Mutations in a nanobody directed at a DUF4288 domain-containing protein

Target, a DUF4288 domain-containing protein from unclassified Caudoviricetes (possibly a single domain): MGWSIALIQNTVVVPEEERMAVAKKLIKVTDKFWDVDETISGVDAMNVVFYGGKLEFDGDDMEHMDYVTGNDEACAALAAAGATGRLTFGSLEGDNRGTFWGVEFASGHYRRLRATTADINWNIGTSIPA

Starting nanobody (VHH), numbered sequentially along the chain: QVQLVETGGGLVQAGGSLRLSCVASGGSYIILKMGWFRQAPGKERDFVAGIIIRRGVTYYQDSVKGRFTISRDNAKNTVYLQMNSLKPEDTAVYYCKARLRSDSNPHDYSDVWGRGTLVTVSS

Folding the sequences together gives this model.
Amino acid sequence: MGWSIALIQNTVVVPEEERMAVAKKLIKVTDKFWDVDETISGVDAMNVVFYGGKLEFDGDDMEHMDYVTGNDEACAALAAAGATGRLTFGSLEGDNRGTFWGVEFASGHYRRLRATTADINWNIGTSIPA
Amino acid sequence: QVQLVETGGGLVQAGGSLRLSCVASGGSYIILKMGWFRQAPGKERDFVAGIIIRRGVTYYQDSVKGRFTISRDNAKNTVYLQMNSLKPEDTAVYYCKARLRSDSNPHDYSDVWGRGTLVTVSS
Repeated sequence: MGWSIALIQNTVVVPEEERMAVAKKLIKVTDKFWDVDETISGVDAMNVVFYGGKLEFDGDDMEHMDYVTGNDEACAALAAAGATGRLTFGSLEGDNRGTFWGVEFASGHYRRLRATTADINWNIGTSIPA
Repeated sequence: QVQLVETGGGLVQAGGSLRLSCVASGGSYIILKMGWFRQAPGKERDFVAGIIIRRGVTYYQDSVKGRFTISRDNAKNTVYLQMNSLKPEDTAVYYCKARLRSDSNPHDYSDVWGRGTLVTVSS
């Protein structure tokens, strides 16, 4: 059985000139998510991975497919492409209800975030180079 | 259970065209994405084209881009593959795949494959 997760924040910005290349890298390192590999064109990769200039997380209102935050290769690819901002998700059900997790990008690095309910206090992780 | 049935395969001369259809039937489900894969004799099954149903976004293997077009008819639960400018190397069994959200547990995903339809492109 799966768990419902929700996208909480998505302020991640990738420089426009880097989006096509990073989309191809993301598809490669998350291949079970997309059913494709690096033979897809850069334009198609960008259209799959981004919508309206923002990373897209397919699903319905109650369920998102987080292919990024727990995947070091995906996070490193985004950091190397100059991503900035935060990407956070939260659990809606089960024993983990009221927990939140994510990643923050800055200056070619990323760090993981974790929080719980009521008084969210993000624990800042070790900076990891791209 | 959900079933996918491909039709439209056959023998065609190089340079010709074929239109494949994939009809999803049975069960209660939400289709998240559909796609076409192909398997030539002695080779692994390879991605050809896909569509994300909610967004209508299409994507293609580079070797078929510009020649093949994937499209959908949501009212008929059908996905099409229009194959133009066919080449002998396009000869393969073409399989439809769907990623579905289960009707018994809306948080489960399942992948369903069709039985395939043979496309033969002669020189």

All structures and binding effects reported here are computed predictions, not measurements.

(1) The first mutation evaluated was V57→T, in the binder's CDR2, and the mutant was a looser predicted binder than the starting template. Neither sequence could be placed reliably on the target, so no contacts explained the difference.

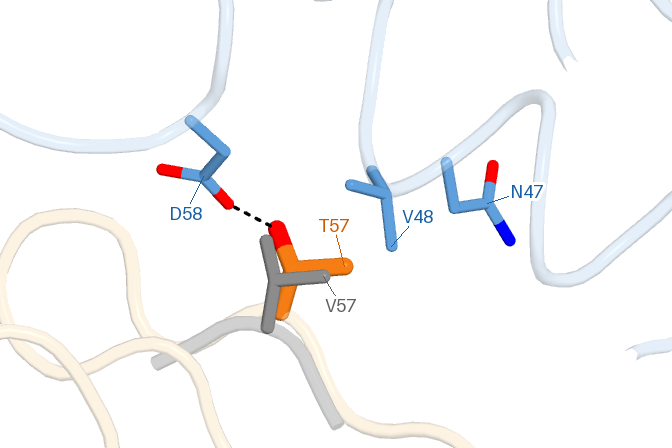
V57→T near target N47, V48 and D58, with the old side chain gray, the new one orange and target residues blue. Here and below, any dashes link polar atoms that lie close in one sampled model; the description keeps to bonds found in a majority of the models.

(2) Predicted binding under V57→I was impaired. This larger branched side chain also left the complex without a well-defined pose.

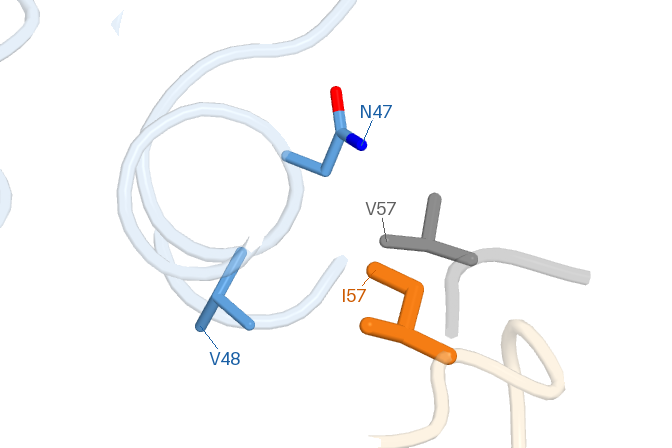
V57→I near target N47 and V48.

(3) When V57→G was introduced, predicted binding weakened. Removing the side chain did not settle the pose either, and valine was retained.

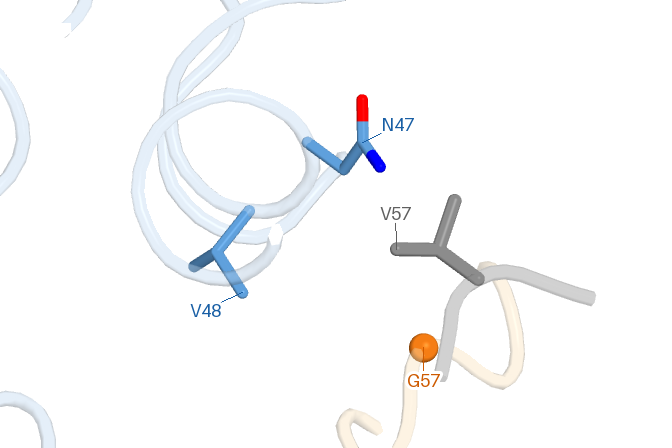
V57→G near target N47 and V48.

(4) Together, Y59→H in CDR2 and R99→S in CDR3 reduced predicted binding. The binder's placement remained uncertain, and the two effects could not be separated.

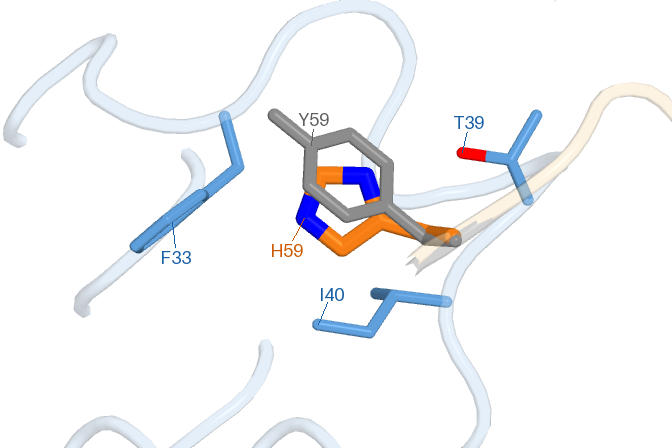
Y59→H near target F33, T39 and I40, with the old binder superposed on the new pose.

(5) In models of the complex, the mutant carrying Y59→L and H107→S (CDR3) bound far more favorably than the template. A defined pose emerged, with binder L59 against target F33, I40, D44 and V48, while binder S107 only grazed target M1 and G2. Leucine plausibly suited this largely nonpolar patch, although neither mutation was tested alone. This mutant became the template.

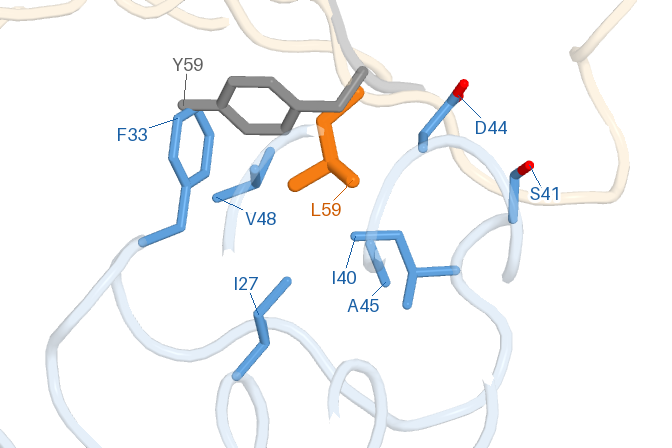
Y59→L among target I27, F33, I40, D44, A45 and V48.

(6) The next pair evaluated was V57→Y and R99→L, which gave a far looser predicted binder than the template. Binder V57 had rested on target N47 and V48, and binder R99 had lain against target W34 and H64 while forming salt bridges with D61 and E63. The mutant had no reliable pose. Crowding by tyrosine, loss of the positive charge, or both could have been responsible.

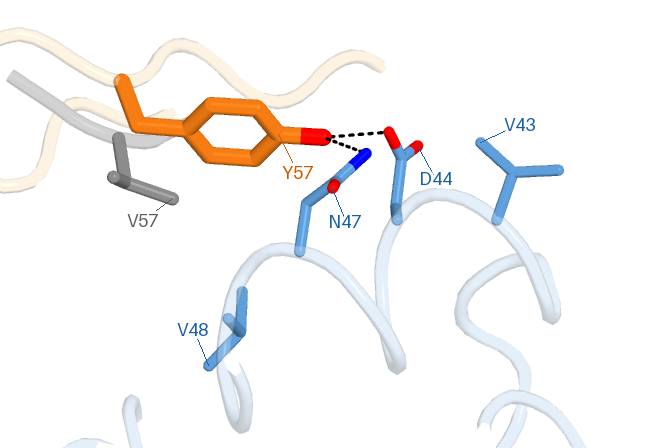
V57→Y near target V43, D44, N47 and V48.

(7) Predicted binding under M34→F, in CDR1, was essentially preserved. Both side chains made only glancing contact with target W34, suggesting that the position contributed little directly. Binder R55 gained a contact with target Y51, but the template was kept.

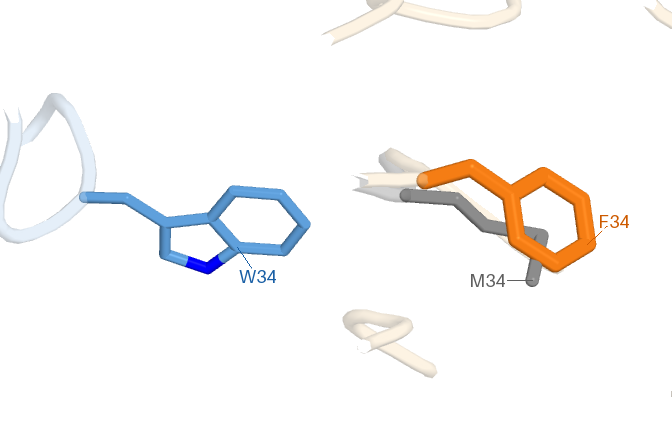
Binder M34→F beside target W34.

(8) When R55→A was introduced into CDR2, predicted binding weakened sharply. The arginine had hydrogen-bonded to the target backbone at N47, V48 and F50 and formed a salt bridge with target E56. Alanine offers neither the reach nor the side-chain donors, which probably explained why the pose became uncertain.

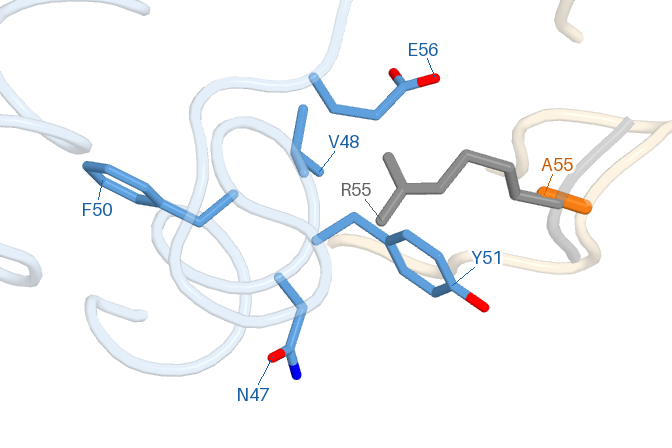
R55→A near target N47, V48, F50, Y51 and E56, with the mutant superposed on the earlier pose.

(9) Together, R55→L and S107→L greatly reduced predicted binding. Binder L55 still touched target E56 but lacked the arginine's hydrogen bonds and salt bridge. Binder Y60 also lost its backbone hydrogen bond to target S41, and binder R99 its salt bridge to target D61. New contacts, of binder L107 with target G2 and W3 and of binder R54 with target D60, did not compensate. Given mutant 8, the loss of R55 was the likelier cause.

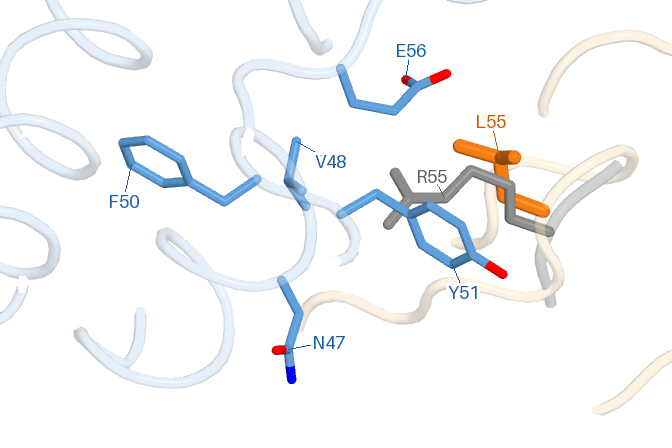
R55→L near target N47, V48, F50, Y51 and E56.

(10) In models of the complex, the mutant carrying K33→N (CDR1) and S107→D bound far less favorably than the template and had no dependable pose. Binder K33 had lain along target F33 and W34 and hydrogen-bonded to the backbone of target K32. Asparagine may have been too short for this, and both mutations made the binder more negative against an acidic target.

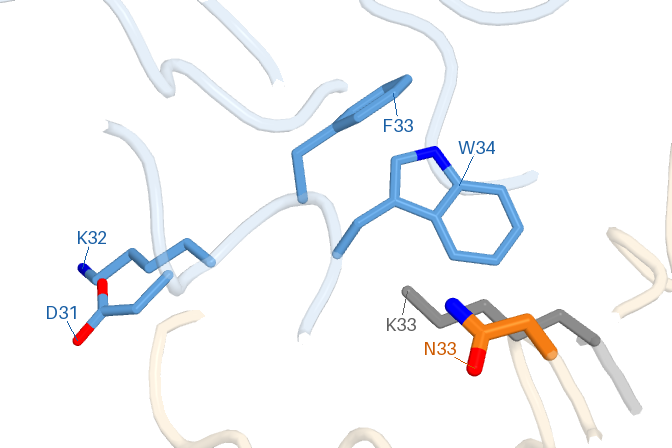
Binder K33→N near target D31, K32, F33 and W34.

(11) The pair evaluated next was T58→L in CDR2 and K97→M in CDR3, and the mutant was a far looser predicted binder. Binder T58 had only brushed target D44, while binder K97 had leaned on target W34. Methionine resembles lysine in shape but lacks its charge. With the pose now unresolved, neither mutation could be singled out.

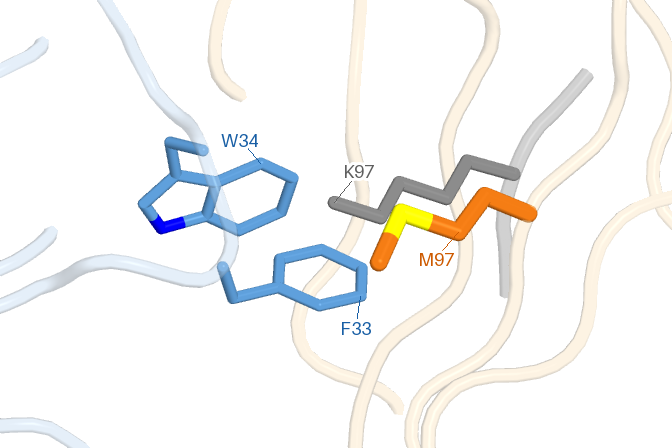
K97→M near target F33 and W34.

(12) Predicted binding under L32→N, in CDR1, was severely impaired. The leucine had packed against target D60 and D61, and the mutant could not be placed with confidence. Nonpolar bulk may have mattered for the fit or the loop's shape, even beside acidic residues.

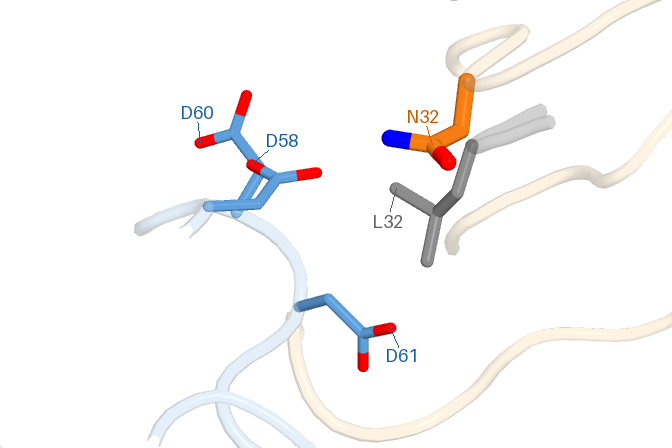
L32→N near target D58, D60 and D61.

(13) When I52→Y was introduced into CDR2, predicted binding improved. Isoleucine had made only packing contacts, with target F33 and V48. Tyrosine packed against target W34, V48 and D58 and hydrogen-bonded to D31 and W34, so its ring and hydroxyl both appeared useful. The pose shifted, giving binder K33 a salt bridge to target D31 and bringing binder F47 onto target W34. Among the contacts lost was the salt bridge from binder R54 to target E56. This mutant became the template.

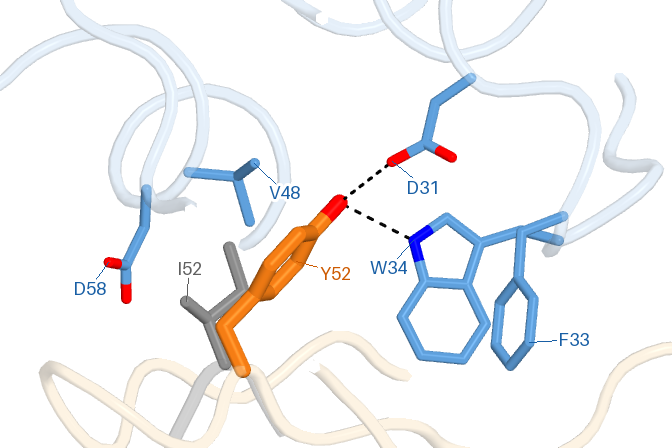
I52→Y among target D31, F33, W34, V48 and D58.

(14) The effect of Y52→H was a large reduction in predicted binding, and no clear pose remained. Histidine is aromatic and can form hydrogen bonds, but it was probably too short to reach target D31 and too polar to replace the packing on W34 and V48.

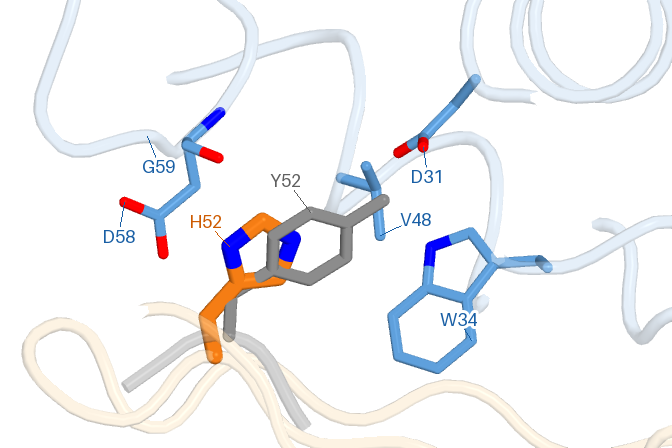
Y52→H near target D31, W34, V48 and D58, with the mutant superposed on the earlier pose.

(15) In models of the complex, V57→T, retested on the current template, bound more favorably than that template. Threonine kept valine's contacts with target N47 and V48 and added side-chain and backbone hydrogen bonds to target D58. Binder R55 exchanged a salt bridge with D58 for hydrogen bonds to the target backbone at N47, V48 and E56. The contrast with mutant 1 suggested that the hydroxyl helped only once other mutations had positioned the loop. This mutant became the template.

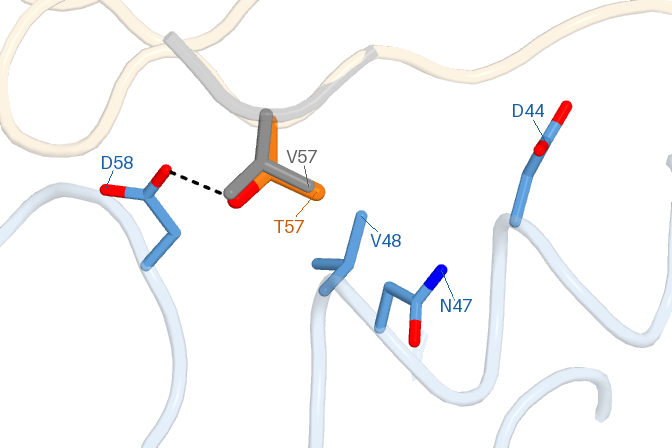
V57→T near target D44, N47, V48 and D58.

(16) The mutation evaluated next, R55→S, gave a far looser predicted binder. Serine hydrogen-bonded to target D58 but lost the arginine's bonds to the target backbone and its packing on Y51. The pose shifted, and binder T57 lost its contact with target N47 and its backbone bond to D58. New salt bridges from binder R54 to target E56 and D58 did not make up the loss, suggesting that nearby charge could not substitute for R55.

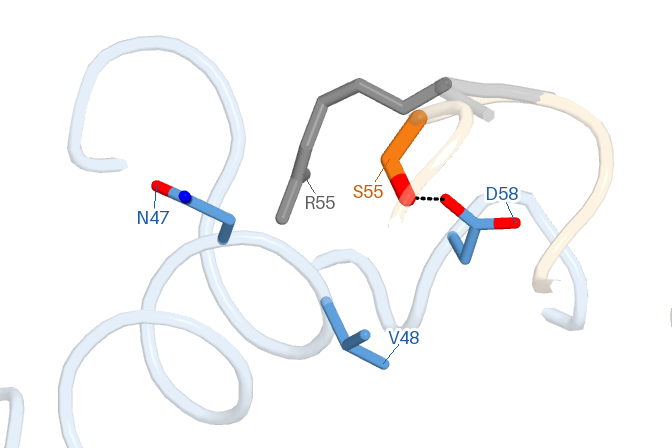
R55→S near target N47, V48 and D58, with the old binder superposed on the new pose.

(17) Predicted binding under I53→L and R54→S, both in CDR2, was about unchanged. Position 53 had no consistent target contact in either form. Binder S54 touched target G59 in place of the arginine's salt bridge to target D61, which therefore seemed dispensable. The template was kept.

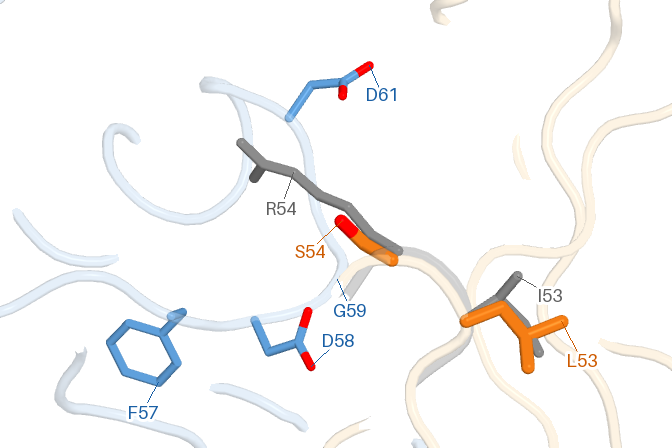
R54→S and I53→L near target F57, D58, G59 and D61.

The best design overall was mutant 15, carrying I52→Y, V57→T, Y59→L and H107→S. Its predicted binding was far better than that of the starting nanobody, and its interface was modelled with confidence.

Final sequence: QVQLVETGGGLVQAGGSLRLSCVASGGSYIILKMGWFRQAPGKERDFVAGIYIRRGTTLYQDSVKGRFTISRDNAKNTVYLQMNSLKPEDTAVYYCKARLRSDSNPSDYSDVWGRGTLVTVSS

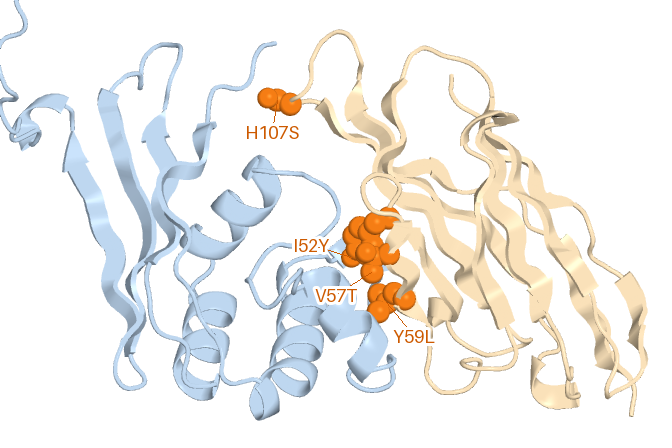
The final complex, with the target pale blue, the binder pale orange and side chains that differ from the start as orange spheres.

The predictions favored an interface centered on CDR2. They preferred leucine at binder position 59, against target I27, W34, I40 and A45, although it arrived together with S107. Position 52 favored tyrosine, combining packing with hydrogen bonds to target D31 and W34. Position 55 favored arginine, whose long side chain reached the target backbone, and position 57 favored threonine for target D58 once the pose was established. Around this core, binder K33 paired with target D31, and binder K97 and R99 lay against target F33. The framework also contributed: binder F37 and F47 covered target W34, while binder Y60, Q61, D62 and K65 made polar contacts with target T39, S41 and D44.

The predictions disfavored shorter, uncharged residues at binder position 55, histidine at 52 and asparagine at 32. Removing the positive charge at 33, 97 or 99 also appeared risky, although each was tested only alongside another mutation. Positions 34, 53 and 54 tolerated the substitutions tried, without predicted gain.